An exposed tyrosine on the last helix of plant profilin, an actin-binding protein, marks the site for this 94-residue minibinder. Around it lie greasy side chains and a largely acidic rim.

The target, profilin: MSWQTYVDDHLMCDIEGQHLTSAAIVGFDGSVWAQSEGFPQFKSGEITSIMNDFAEPGSLAPTGLYLGGTKYMVIQGEPGVVIRGKKGSGGVTVKKTNMALIIELFYDEPMAPGQCNMVVERLGDYLIEQGY

The starting binder: SKKERKRRLYDRIIKELEEKLKKEKASEKEKKIQEKLIEQLEEIVEEILESGSGQSPKVREKTKRSFRLMRELPEEQRSLFFPALMRIFAIAGQ

Co-folded model of the target and the binder:
């Protein structure tokens, strides 16, 4: 199964005729292994800042989580494992595996933070179980 | 109710998965693994409905067991199970 298939068939899975907005699987160095259409292009330093928070949990909270220049307020995640962010009715979930970051975002209702979290975090758990 | 609606969606997802699996070429060993995975998915659904959460330790542990069992299936069959499970979790997160 290709990395693009994980994005297209799992992260962008159909949820009652809808799906989350966009997703990517990204190496720790910021290289994009796969992404859905419209996923924002990273700005300099954004992935490094995310990786710093996984290494030292809480480092992003004072400044925010930035993706493609968009700022998300950091909310309760799982230290060293999951970072969650909020912006208005939208949100983002970042799950770290042994080899990659799984990132997915949504902009508005009817999608909900719980759906984004479940899809991203369970895919991450699966990849970890498969040795990734 | 919201719980009854989710149960109907979960049941539909599992039924659709079973129909796709019937069209798949599978050995007798693979069919037995598929049957066990279906039972595990049903257990995950029941636990989600009972606890009201896709995040409970019981759901997470049951899910991990299913991921391990899926490794015993060829990729073509795993690629049917995993999307069904992801849809269940996406609904649970509503």
């Amino acid at each position: 199964m290709s990395w693009q298939t994980y994005v297209d068939d799992h992260l962008m899975c159909d949820i009652e005729g809808q799906h989350l907005t966009s997703a990517a699987i990204v190496g720790f160095d910021g290289s994009v292994w796969a992404q859905s259409e419209g996923f924002p292009q990273f700005k300099s330093g954004e992935i490094t800042s995310i990786m710093n928070d996984f290494a030292e949990p809480g480092s992003l909270a004072p400044t925010g989580l930035y993706l493609g220049g968009t700022k998300y307020m950091v909310i309760q995640g799982e230290p060293g494992v999951v970072i969650r962010g909020k912006k208005g009715s939208g949100g983002v979930t970042v799950k770290k595996t042994n080899m990659a970051l799984i990132i997915e975002l949504f902009y508005d209702e009817p999608m909900a933070p719980g759906q984004c979290n479940m899809v991203v975090e369970r895919l991450g758990d699966y990849l970890i179980e498969q040795g990734y | 109710s919201k719980k009854e609606r989710k149960r109907r969606l979960y049941d539909r997802i599992i039924k659709e998965l079973e129909e796709k699996l019937k069209k798949e070429k599978a050995s007798e060993k693979e069919k037995k693994i598929q049957e066990k995975l279906i039972e595990q998915l049903e257990e995950i659904v029941e636990e989600i409905l009972e606890s009201g959460s896709g995040q409970s330790p019981k759901v997470r542990e049951k899910t991990k067991r299913s991921f391990r069992l899926m490794r015993e299936l060829p990729e073509e069959q795993r690629s049917l199970f995993f999307p069904a499970l992801m849809r269940i979790f996406a609904i649970a997160g509503q």

Every structure and binding outcome here is computed; nothing is measured. Each mutant alters the best design so far, and its substitutions carry forward only if it comes out ahead.

If R5->Y/R87->L were made, would binding to profilin suffer?

Prediction: Yes, it would. In the binder's first helix, R5 trades its salt bridge with target E16 for a tyrosine's hydrogen bond and packing. Position 87, in the fourth helix, only grazes profilin either way. Removing positive charge beside an acidic loop may be the cost.

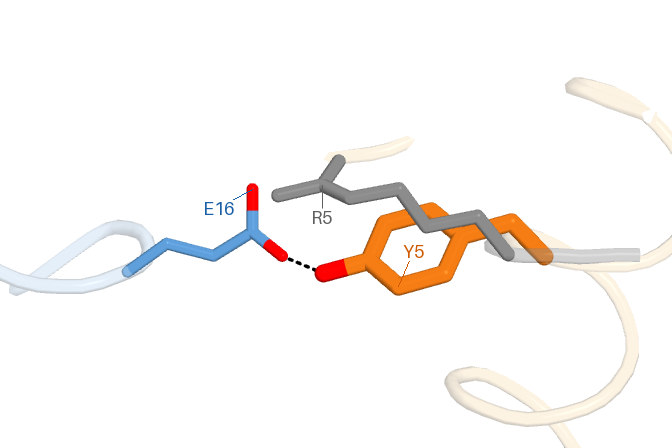
R5->Y beside target E16, with the old side chain gray, the new one orange and target residues blue. In every panel, a dashed line is a polar contact in that particular model; the text goes by what most predictions agree on, which may be fewer bonds.

Does G54->F/G93->S gain or lose affinity?

Prediction: Neither; affinity is about the same. The new phenylalanine reaches from a binder loop onto target M118, but its neighbor Q55 loses that contact, perhaps an even trade. Serine, like the glycine before it, makes a backbone hydrogen bond to target Q115.

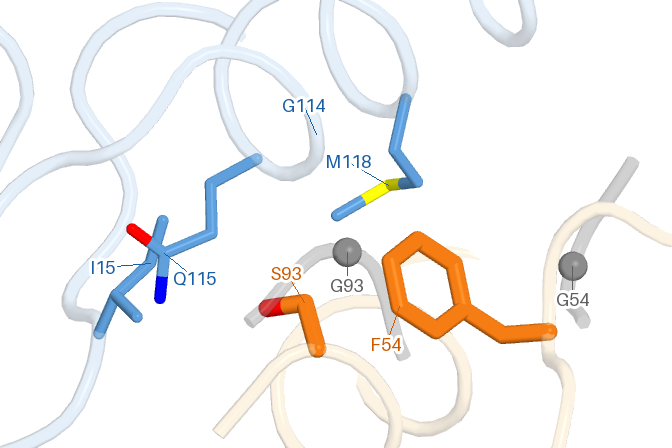
G54->F and G93->S with target I15, G114, Q115 and M118.

Does F67->Y/G93->D give profilin a stronger partner?

Prediction: No, a far weaker one. In the binder's third helix, tyrosine keeps the ring's packing and adds hydrogen bonds to target Q130 and the backbone of target R122. Aspartate rests against target G114 and loses glycine's backbone bond to target Q115, which binder A90 also releases. That disruption plausibly outweighs the gains.

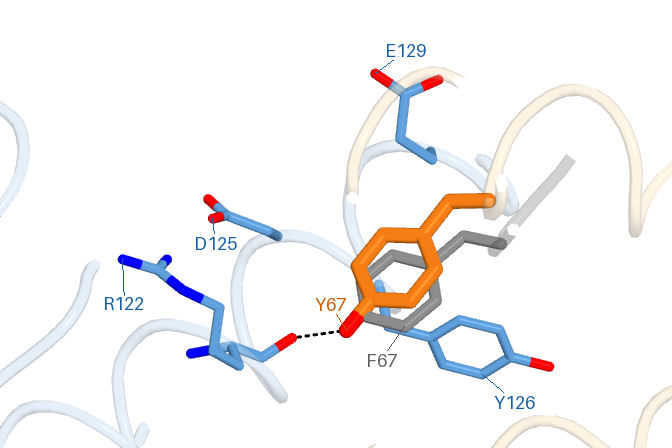
F67->Y with target R122, D125, Y126 and E129.

Is F67->R/E75->S worse at binding than the best design so far?

Prediction: Yes, far worse. Arginine bonds to the backbone of target R122 and still meets Y126, the exposed tyrosine, but gives up the ring's packing on target D125 and E129. Serine lets go of target M1, and binder R60 loses its salt bridge with target E78. Either substitution could be responsible.

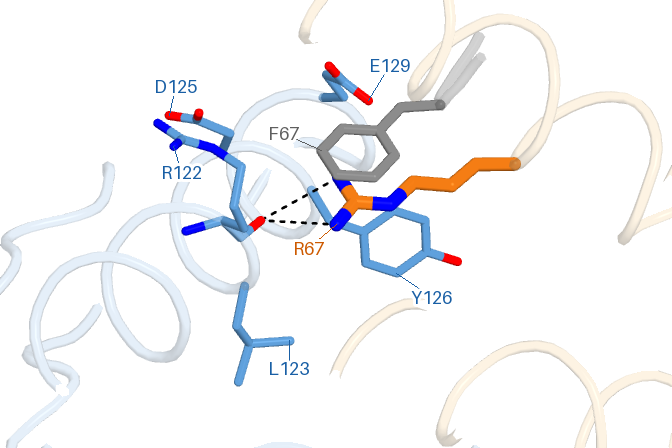
F67->R with target R122, L123, D125, Y126 and E129.

Would binding suffer with F67->Y/M70->L?

Prediction: No, it would improve, and both substitutions carry forward. The tyrosine lies against target D125 and Y126 while adding a hydrogen bond to the backbone of target R122. Leucine loses methionine's contact with target Y126, so the hydroxyl is the likelier benefit, though it is not tested alone. This also casts suspicion on G93->D in the earlier pairing.

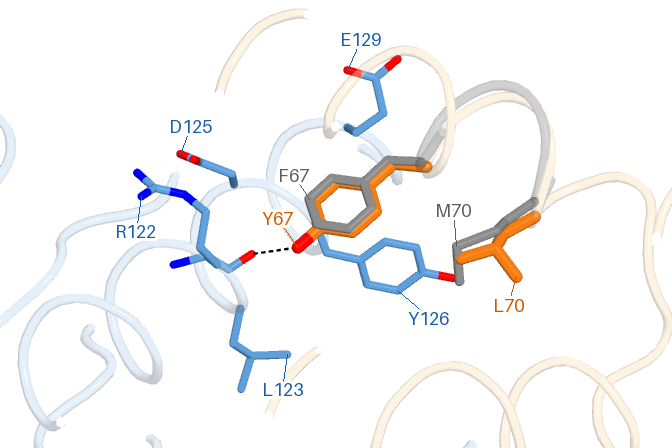
F67->Y and M70->L with target R122, L123, D125, Y126 and E129.

Does L9->R/F82->Y raise or lower affinity?

Prediction: It lowers it. Arginine adds a salt bridge to target E16, but binder R5 loses its own. In the fourth helix, Y82 keeps the packing on target H10 and Y126 and hydrogen-bonds to the latter, while binder M86 slips off target R122. The hydroxyl may unsettle the nearby packing.

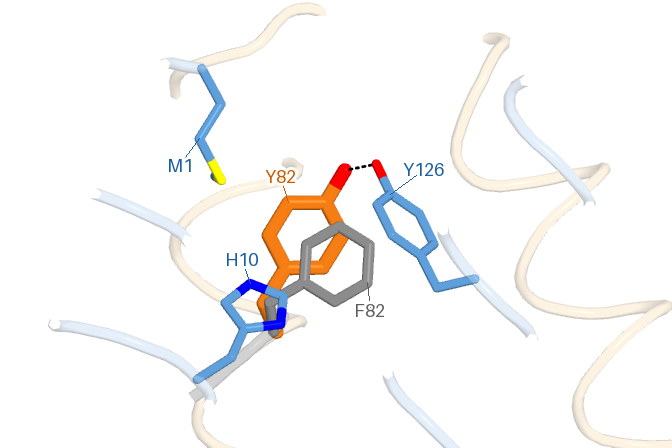
F82->Y with target M1, H10 and Y126.

Would L9->V/M86->K make a stronger partner for profilin?

Prediction: No, a far weaker one, with no reliable bound arrangement. Beforehand, binder L9 touches target E16, and binder M86 nestles among target H10, C13, V119 and R122. Burying a lysine's charge there is a plausible cause, although the valine cannot be cleared.

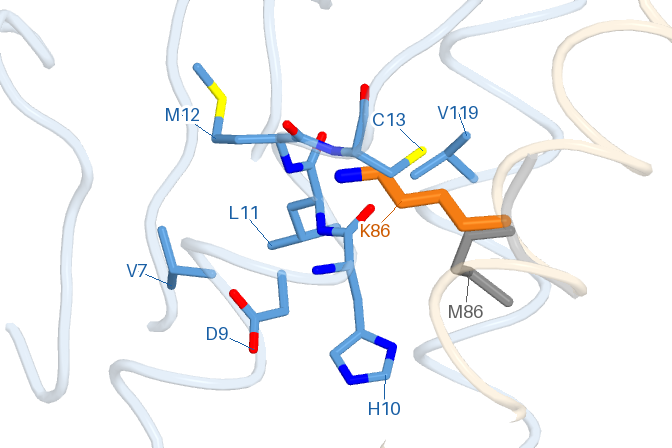
M86->K, laid onto the earlier design's pose, near target H10, C13 and V119.

Is G54->D/R60->Q a poorer binder than the best design so far?

Prediction: Yes, much poorer, and again its placement is uncertain. Glutamine removes the charge that pairs binder R60 with target E78, while aspartate replaces a flexible glycine that skims target M118 and R122. A more negative surface may suit this acidic neighborhood badly.

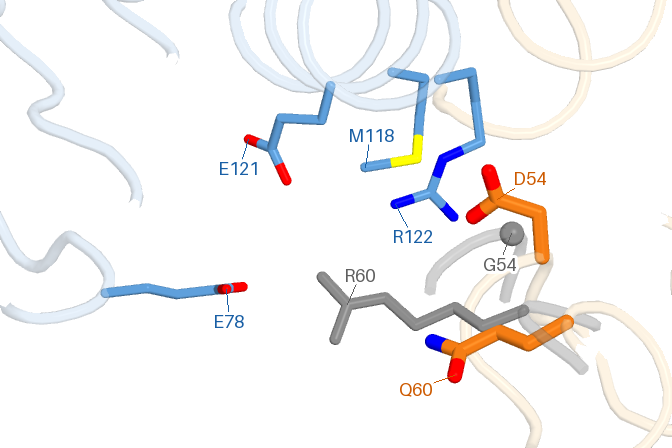
G54->D and R60->Q with target E78, M118, E121 and R122.

If L9->E/R68->K were made, would binding weaken?

Prediction: No, it would hold steady. Glutamate puts a like charge near target E16, where leucine had packed, and lysine stays against target E129 without arginine's salt bridge. Both look unfavorable, so these contacts probably contribute little.

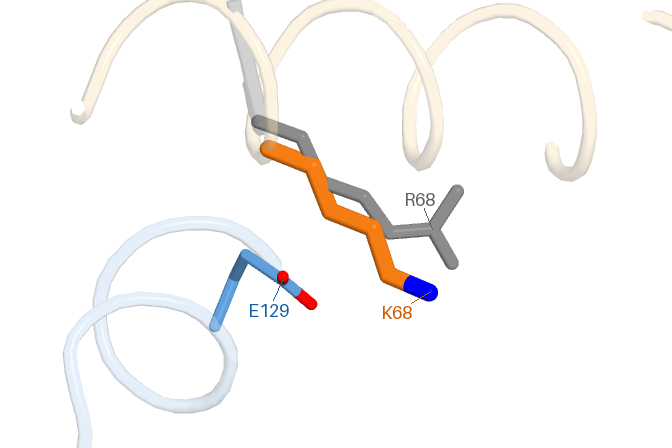
R68->K beside target E129.

Does L9->I/P83->L gain or lose affinity?

Prediction: It gains, and both substitutions are kept. Isoleucine touches target E16 as leucine did, and position 83 still only brushes target D9 and H10, now also C13. Elsewhere, binder R12 replaces R5 as the partner of target E16, and binder R60 pairs with target D125. The direct contacts explain little, but removing proline may steady the fourth helix.

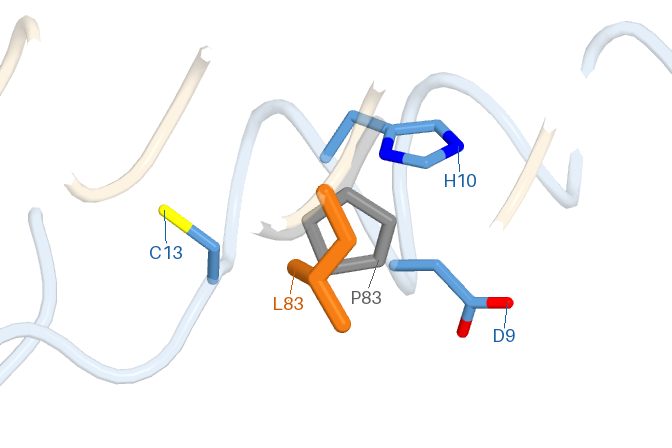
P83->L with target D9, H10 and C13.

Does R68->N give profilin a stronger partner?

Prediction: No, an equivalent one. The shorter asparagine hardly reaches target E129, where arginine had rested, suggesting that this contact is dispensable.

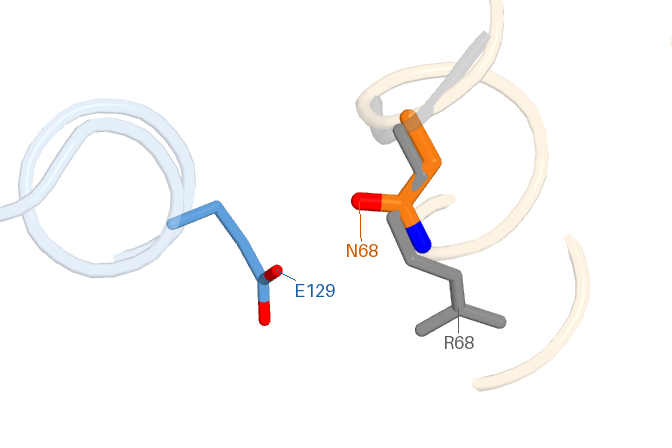
R68->N beside target E129.

Is G54->L/Q55->I worse at binding?

Prediction: Yes, worse. Leucine picks up target M118, but isoleucine abandons glutamine's packing there and its hydrogen bonds to target E121 and R122. Binder R60 also parts from target D125. A greasy contact seems a poor replacement for these polar links.

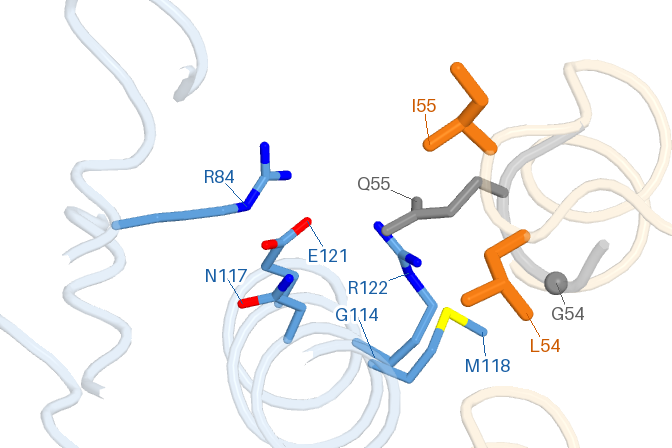
G54->L and Q55->I near target M118, E121 and R122.

Would binding suffer with K64->V?

Prediction: No, it would stay about level. Both side chains sit in the third helix, at the fringe of target E129. The salt bridge between binder R60 and target D125 disappears here too, so it appears unnecessary.

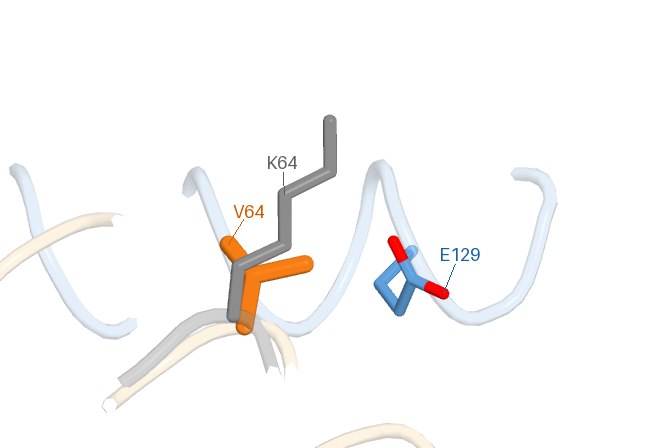
K64->V beside target E129.

Does affinity rise or fall with Y67->F/F89->L?

Prediction: It falls. Phenylalanine preserves the ring's packing but cannot hydrogen-bond to the backbone of target R122. In the fourth helix, L89 still meets target M118 and R122, with a smaller side chain. The result fits a useful hydroxyl at binder position 67, though the leucine may share the blame.

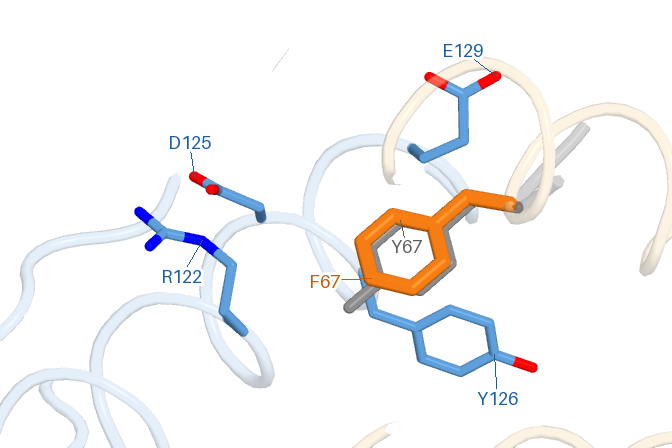
Y67->F with target R122, D125, Y126 and E129.

Does R68->K alone make a stronger partner?

Prediction: No, a comparable one. Lysine leans on target E129 much as arginine does, another sign of a tolerant position.

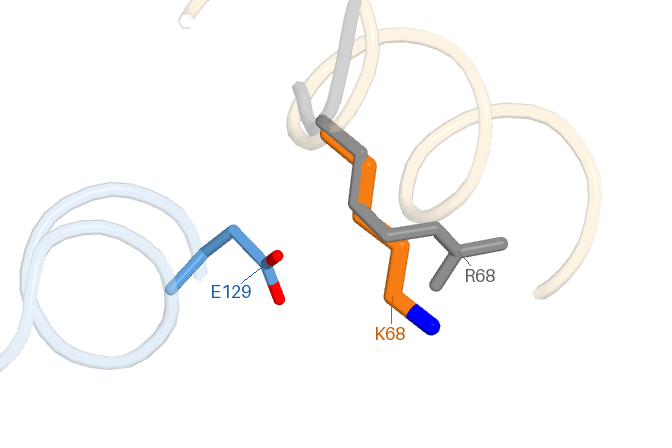
R68->K next to target E129.

Is R71->Q/F82->Y worse at binding than the best design so far?

Prediction: Yes, worse. Glutamine retains arginine's hydrogen bond to the backbone of target E129. Tyrosine bonds to the backbone of target R122 and L123 but leaves target Y6, and binder M86 again loses target R122. Both mutants carrying Y82 fall behind, hinting that this pocket disfavors a hydroxyl, although neither isolates it.

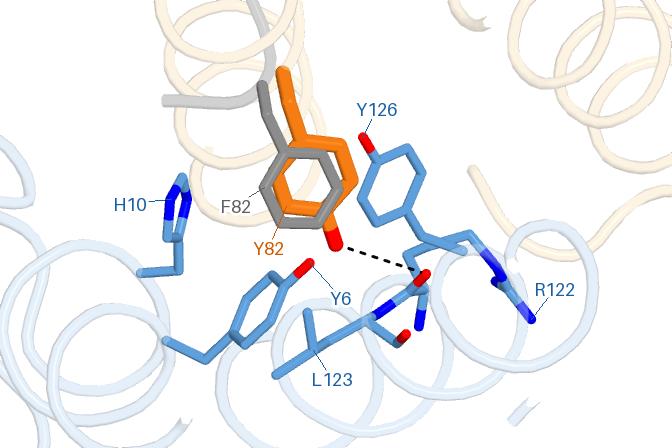
F82->Y with target Y6, H10, R122, L123 and Y126.

If F82->L were made, would binding suffer?

Prediction: No, it would improve, and the substitution stays. Leucine touches the same target residues as phenylalanine: Y6, H10, L123 and Y126. New backbone hydrogen bonds link binder G54, Y67 and S79 to target R122, Q130 and H10, respectively. The credit belongs to this substitution alone, perhaps because a smaller side chain lets the helices settle closer.

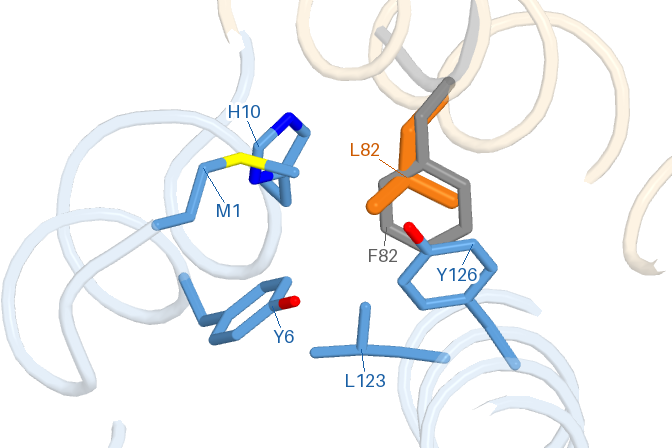
F82->L with target M1, Y6, H10, L123 and Y126.

The best design overall carries L9->I/F67->Y/M70->L/F82->L/P83->L. It is predicted to bind far better than the start, with a confidently modelled interface.

Its sequence: SKKERKRRIYDRIIKELEEKLKKEKASEKEKKIQEKLIEQLEEIVEEILESGSGQSPKVREKTKRSYRLLRELPEEQRSLFLLALMRIFAIAGQ

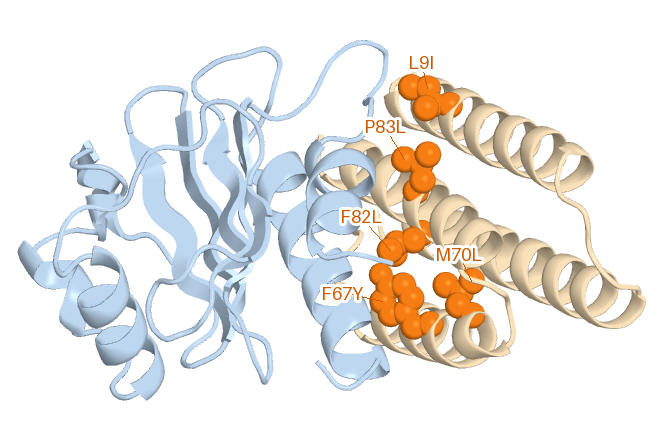
The final complex, with profilin pale blue, the binder pale orange and side chains that differ from the start as orange spheres.

So what does profilin want from a binder? The predictions favor a nonpolar face on the binder's fourth helix: leucine at 82 between target Y6, H10, L123 and Y126, methionine at 86 beside target V119, and phenylalanine at 89 over target M118 and R122. On the third helix, they favor tyrosine at 67, with its ring on target Y126 and its hydroxyl at the backbone of target R122. Of these, only the leucine is established by a single substitution.

Around that core, the favored designs keep binder R60 paired with target E78, a polar Q55 in the binder's loop, a positive charge near target E16, and a small, neutral residue at binder position 93 beside target Q115. Binder positions 9, 64 and 68 appear forgiving. With the caution that each is tested in a pair, the binder changes to avoid are lysine at 86, aspartate at 93, tyrosine at 82, arginine at 67, a greasy loop at 54 and 55, and a shift toward negative charge at 54 and 60.